The target is a type II toxin-antitoxin system HicA family toxin.

Target sequence: MQLRNVLKELQKQGLQIISSHKGFSRHVIEVAGKAPAHLPVLTETKNGQTRQVRPAKLHGQIIIFIER

Starting nanobody, numbered sequentially along its chain: EVQLVESGGGLVQPGGSLRLSCAASGRPLSRYDMAWFRQAPGQEREFVAGILPVGDTTLYADSVRGRFTNSRDNSKNTLYLQMNSLRAEDTAVYYCAADGDGDVEDLASTEDFAYWGQGTLVTVSS

A model of the two together, with the target as the first chain:
């Protein structure tokens, strides 16, 4: 599924798109909003900073739900 | 097709450190979501740490947060797991994994990964 359609689907679910960055074969899309409760909470480390996230995959794209 | 070989396992005392390596051949590691999983006897494989194919973003299970550091050296096509402050509960066979083409909702699930090494044993015992 192309990136544009994935972004529209996330927005329809009430999620706020924070960023989108392309890797080799897929995008990593950061979103704010309520994540599905069954997704595990992991600790993300980026540029020496840490936060809690719930990573998922939707239609081949990586979705990072940012926890508060 | 990518092939993965783990190394660096061994016997270590609680509080000690080990560095695991995952050497890849066939394709560049930079193309893949990569992860470390571990499996203790009688348990399912569990997610330990991941690294995304974009930037220096790493992901950690709560049980290893602050103790383990996942990193990648693309010039050596090798993924590393630095394990510090080891505990008896960290005893397991550690596996390196790379994602496949599947569309799996839970990125920390074994089902998201198509390529696996054969594992390296880490024993933490006094």
């Amino acid at each position: 599924m192309q990136l544009r359609n994935v972004l529209k689907e996330l927005q329809k679910q009430g999620l706020q798109i924070i960023s989108s960055h392309k890797g080799f074969s897929r995008h990593v899309i950061e979103v704010a909003g309520k994540a599905p409760a069954h997704l595990p909470v992991l600790t993300e480390t980026k540029n020496g900073q840490t936060r809690q996230v719930r990573p998922a995959k939707l239609h081949g794209q990586i979705i990072i739900f940012i926890e508060r | 097709e990518v092939q993965l070989v783990e190394s660096g396992g061994g016997l270590v005392q609680p509080g000690g450190s080990l560095r695991l390596s995952c050497a890849a051949s066939g394709r560049p590691l930079s193309r893949y979501d990569m992860a470390w999983f571990r499996q203790a006897p009688g348990q399912e494989r569990e997610f330990v740490a991941g690294i995304l194919p974009v930037g220096d973003t790493t992901l950690y299970a709560d049980s290893v947060r602050g103790r383990f550091t996942n990193s990648r050296d693309n010039s050596k096509n090798t993924l590393y797991l630095q394990m510090n402050s080891l505990r008896a509960e960290d005893t397991a066979v550690y596996y390196c994994a790379a994602d496949g083409d599947g569309d799996v909702e839970d990125l920390a699930s074994t089902e998201d990964f198509a390529y696996w090494g054969q594992g390296t044993l880490v024993t933490v015992s006094s």

Every structure and change in binding described here is computed, not measured.

Q: The binder's Glu105, in CDR3, hydrogen-bonds to target His38 and pairs backbones with target Lys57. What does Glu105→Asp do?

A: The calculation favors it, and it enters the working design. Asp105 keeps both bonds and also rests against His38, so the shorter acid probably fits more snugly. Binder Asp33 gains a salt bridge to Lys57.

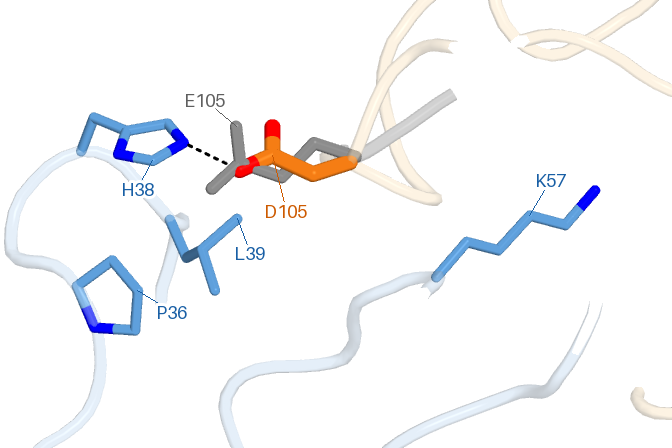
Glu105→Asp, with the old side chain gray, the new one orange, and target Pro36, His38, Leu39 and Lys57 blue. Throughout, dashed lines are the polar contacts of just the one model drawn; the description keeps to bonds found in a majority of the models.

Q: In CDR3, Val104 grazes target Lys57, while Asp112 forms a salt bridge with it. What about Val104→Gly with Asp112→Ala?

A: The modelled interaction gets stronger, and both edits are kept. Each new residue only brushes Lys57. Binder Gly102 now hydrogen-bonds to that lysine, and binder Asp33 switches its salt bridge to target Arg26. Neither edit can be credited alone.

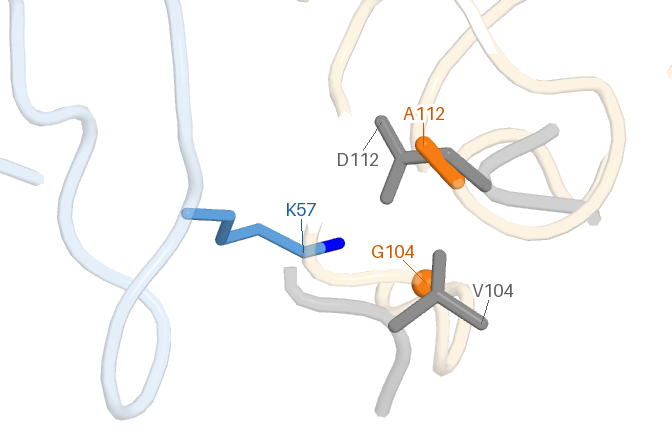
Val104→Gly and Asp112→Ala beside target Lys57.

Q: Arg31, in CDR1, lies against target Phe24. How does Arg31→Leu fare?

A: It is predicted to bind far worse, so arginine stays. Leucine also meets Phe24, and the contacts do not explain the loss.

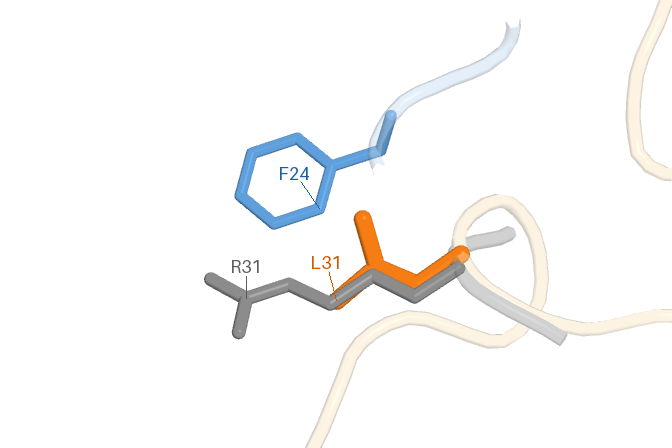
Arg31→Leu beside target Phe24.

Q: In CDR3, Asp101 skims target Arg26 and Lys57, and Asp106 rests on target Leu39 and Pro40. What follows from Asp101→Asn with Asp106→Phe?

A: The calculation strongly disfavors the pair. Asn101 grazes target Gly60 and Phe106 adds target Ala56, but hydrogen bonds from binder Gly102 and Asp105 to target Lys57 and His38 disappear. The ring may displace the loop, though the two lost charges could also matter.

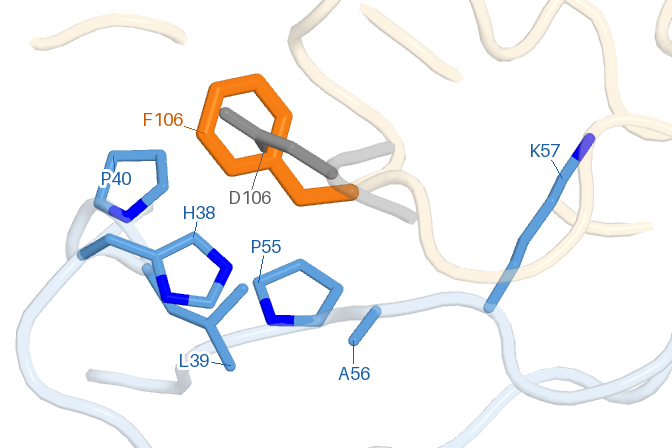
Asp106→Phe near target Leu39, Pro40 and Ala56.

Q: Leu52, in CDR2, touches target Ile62. What happens with Leu52→Gly?

A: Predicted binding is far worse. The binder cannot be placed reliably, so its new contacts are unknown. Removing the side chain may leave a gap in a hydrophobic patch.

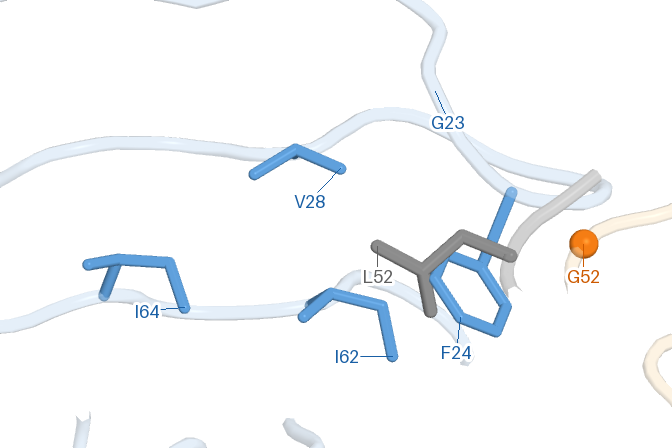
Leu52→Gly near target Val28, Ile62 and Ile64.

Q: Thr58, in CDR2, pairs backbones with target Thr45 and also bonds to that backbone through its side chain. What does Thr58→Pro do?

A: The modelled interaction gets much weaker. Proline touches Thr45 and retains backbone bonding, but the side-chain bond goes. Its rigid ring and missing amide hydrogen probably suit pairing with a strand poorly.

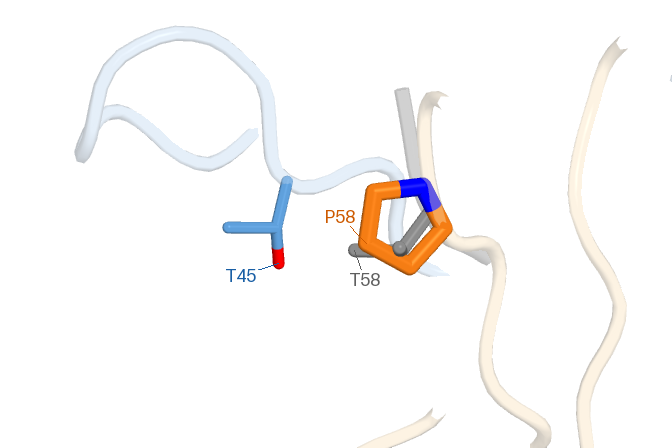
Thr58→Pro beside target Thr45.

Q: Gly104, in CDR3, has only glancing contact with target Lys57. How does Gly104→Asp compare?

A: It is predicted to bind worse. Aspartate contacts target Lys57 and Leu58 and bonds to the backbone of target His59, yet binder Asp105 loses its bond to target His38. The new contacts may pull the loop out of position.

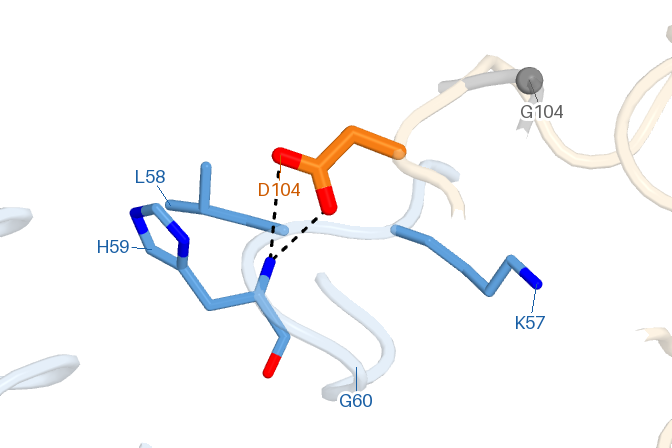
Gly104→Asp near target Lys57, Leu58 and His59, with the old binder laid onto the new pose.

Q: Asp106, in CDR3, sits against target Leu39 and Pro40. What about Asp106→Trp?

A: This edit is heavily disfavored by the calculation. Tryptophan also reaches target His38, but binder Gly102 loses its bond to target Lys57 and binder Leu107 leaves target Ala56. Both losses accompanied phenylalanine too, suggesting that large rings here disturb their neighbors.

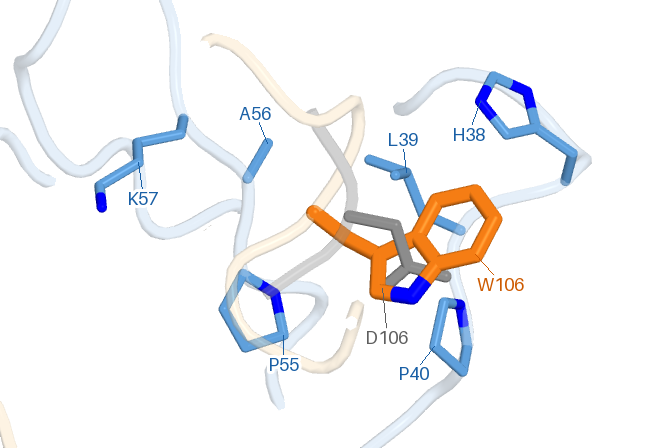
Asp106→Trp near target His38, Leu39 and Pro40.

Q: What does Leu52→Phe do to CDR2, where the leucine meets target Ile62?

A: The modelled interaction weakens greatly. Phenylalanine still touches Ile62, but binder Asp33 no longer does. Taken with the glycine trial, this suggests a space suited to a medium-sized side chain.

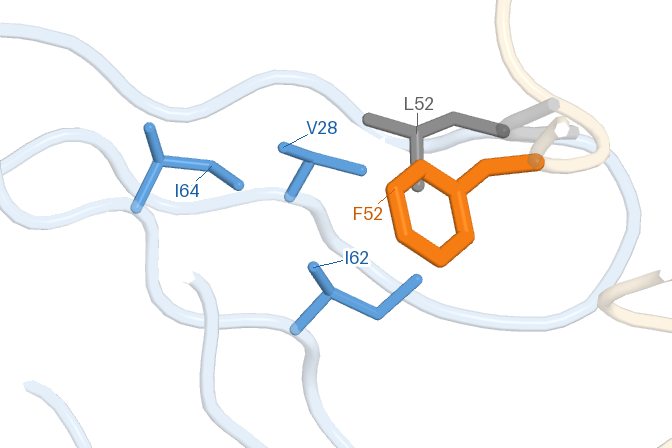
Leu52→Phe near target Val28, Ile62 and Ile64.

Q: CDR1's Arg31 contacts target Phe24, and CDR3's Leu107 contacts target Pro55, Ala56 and Ile62. How does Arg31→Val with Leu107→Tyr fare?

A: Predicted binding is about the same, and the working design stands. Valine keeps the Phe24 contact, while tyrosine trades Ile62 for target Lys57 and pairs backbones with Pro55. The edits may both be neutral or may cancel.

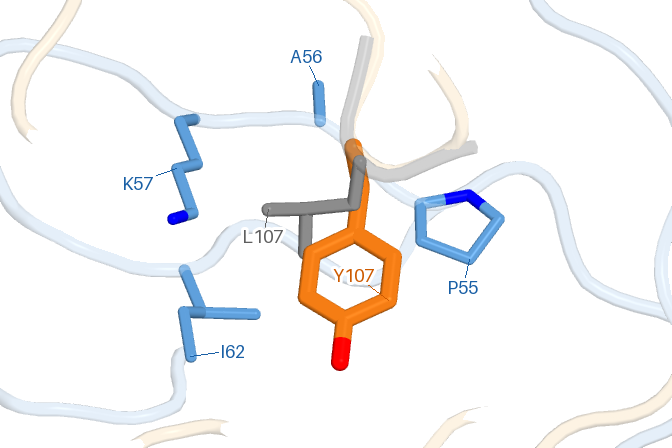
Leu107→Tyr near target Pro55, Ala56, Lys57 and Ile62.

Q: CDR3's Gly104 just grazes target Lys57. What follows from Gly104→Trp?

A: The design is predicted to bind much worse. Trp104 pairs backbones with Lys57, but binder Gly102 loses its bond there, and binder Asp105 again loses its bond to target His38. Glycine's small size or flexibility probably helps this loop settle.

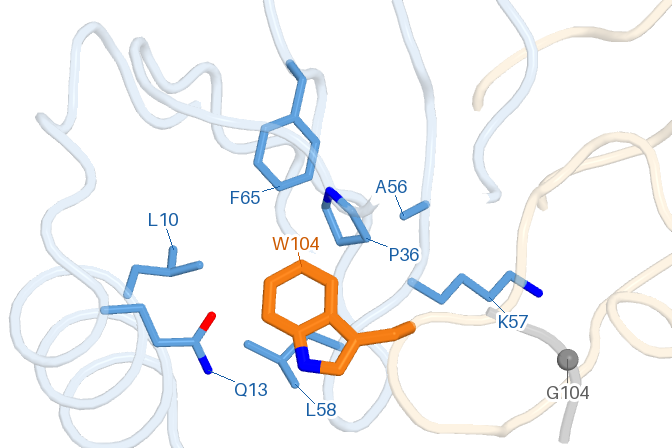
Gly104→Trp near target Ala56, Lys57 and Leu58, with the old binder laid onto the new pose.

Q: CDR2's Pro53 touches target Ile62, and CDR3's Asp99 forms salt bridges with target Arg26 and Lys57. What about Pro53→Asn with Asp99→Asn?

A: The calculation disfavors them. Asn53 hydrogen-bonds to target Ser25, while Asn99 scarcely reaches Arg26. Losing the acid between two positive residues is a plausible cause, but this trial does not isolate it.

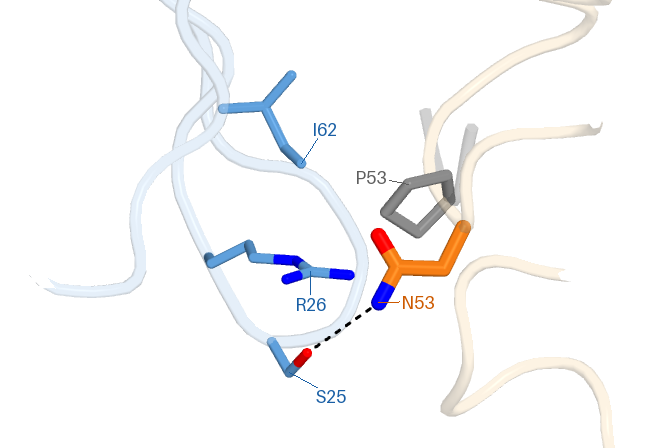
Pro53→Asn near target Ser25, Arg26 and Ile62.

Q: Thr57, in CDR2, leans on target Glu44. What does Thr57→Ile do?

A: The modelled interaction gets weaker. Isoleucine keeps that contact and adds target Lys46, but a hydrophobic side chain may suit these charged neighbors less well than a hydroxyl does.

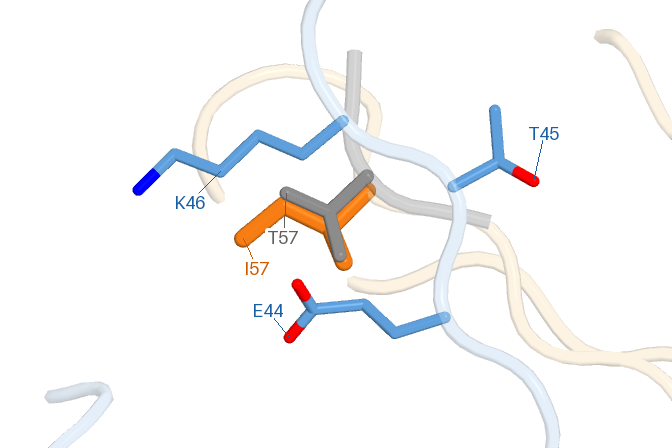
Thr57→Ile beside target Glu44, Thr45 and Lys46.

Q: Asp33, in CDR1, forms a salt bridge with target Arg26 and touches target Ile62. How does Asp33→Phe fare?

A: It is predicted to bind better and joins the working design. Phenylalanine gives up the salt bridge and stays against Ile62, while binder Gly100 takes over from Gly102 in bonding to target Lys57. Covering Ile62 with a nonpolar ring may be worth more than the charge pair.

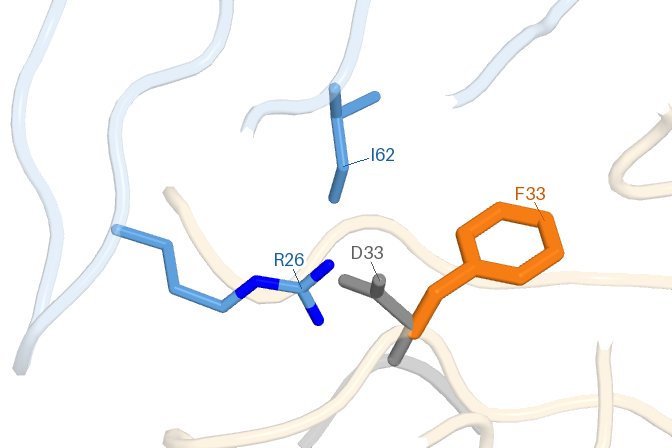
Asp33→Phe near target Arg26 and Ile62.

Q: CDR2's Thr58 pairs backbones with target Thr45, and CDR3's Leu107 contacts target Pro55, Ala56, Lys57 and Ile62. What happens with Thr58→His and Leu107→Ile?

A: Predicted binding is worse. Histidine keeps the pairing, but isoleucine misses Lys57, and binder Ala108 leaves target Pro40 and Leu42. Isoleucine's earlier branching may shift the loop, although either edit could be responsible.

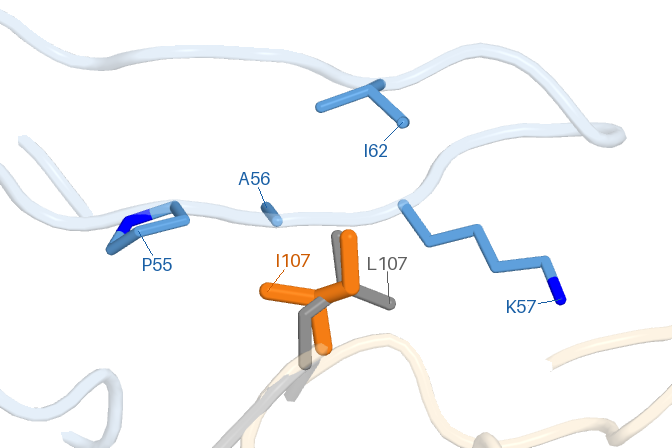
Leu107→Ile near target Pro55, Ala56, Lys57 and Ile62.

Q: CDR1's Arg31 rests on target Phe24, and CDR3's Asp105 bonds to target His38 and Lys57. What about Arg31→Asp with Asp105→Val?

A: The pair is disfavored by the calculation. Asp31 swaps Phe24 for hydrogen bonds to target Ser25 and Arg26. Val105 keeps the backbone pairing with Lys57 but has no polar group for His38. Either lost contact might account for the result.

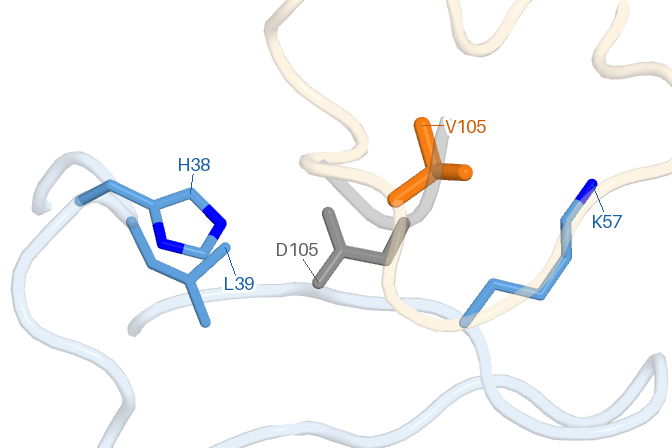
Asp105→Val near target His38, Leu39 and Lys57.

Q: Gly102, in CDR3, now only brushes target Lys57. What does Gly102→Leu do?

A: The modelled interaction is essentially unchanged, and glycine stays. Leucine also just skims Lys57, so its side chain probably has little to engage.

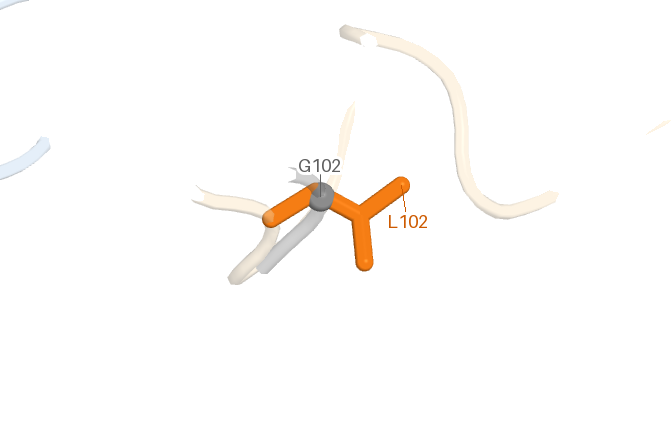
Gly102→Leu, with no target residue close enough to draw.

Q: How does Gly102→Asp fare at the same CDR3 position, on the fringe of target Lys57?

A: Predicted binding is about level, and the edit is not kept. Aspartate makes no lasting target contact, suggesting that its charge finds no partner.

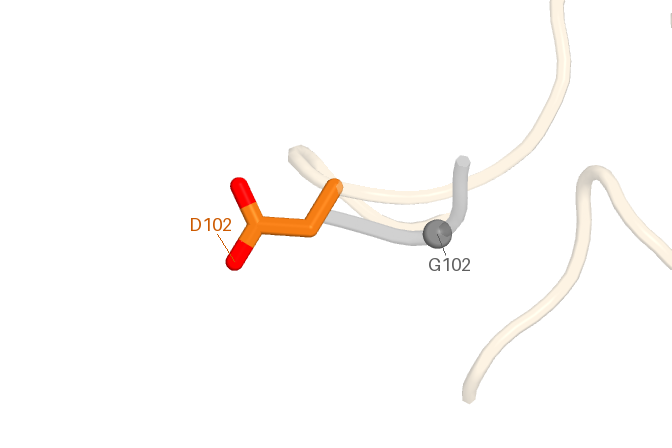
Gly102→Asp, with no target residue near enough to show.

The best design carries Asp33→Phe, Val104→Gly, Glu105→Asp and Asp112→Ala. It is predicted to bind far better than the starting nanobody, and its interface is modelled with confidence.

Final sequence: EVQLVESGGGLVQPGGSLRLSCAASGRPLSRYFMAWFRQAPGQEREFVAGILPVGDTTLYADSVRGRFTNSRDNSKNTLYLQMNSLRAEDTAVYYCAADGDGDGDDLASTEAFAYWGQGTLVTVSS

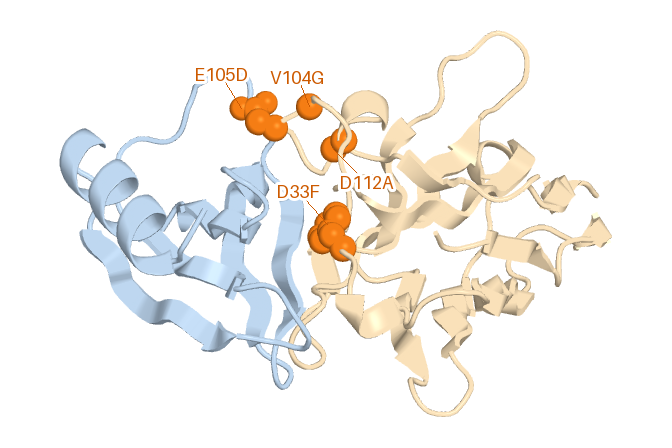
The whole final complex, with the target pale blue, the binder pale orange, and side chains that differ from the start as orange spheres.

Against this target, the predictions favor nonpolar side chains of fitting size over target Val28, Pro55, Ala56 and Ile62, supplied by binder Phe33, Leu52, Pro53, Val54 and Leu107. Binder Phe47 and Ala108 cover target Leu42, while binder Thr58 and Tyr60 pair backbones with target Thr45 and Thr43. In CDR3, they favor a short acid at 105 for target His38, glycine at 104 and, less certainly, an acid at 99 between target Arg26 and Lys57. Binder position 102 tolerates both leucine and aspartate.

In the binder, the predictions argue against large rings at 104 or 106, glycine or phenylalanine at 52, proline at 58, isoleucine at 57 and leucine at 31. They repeatedly disfavor edits that add contacts at one position while breaking the hydrogen bonds of its neighbors.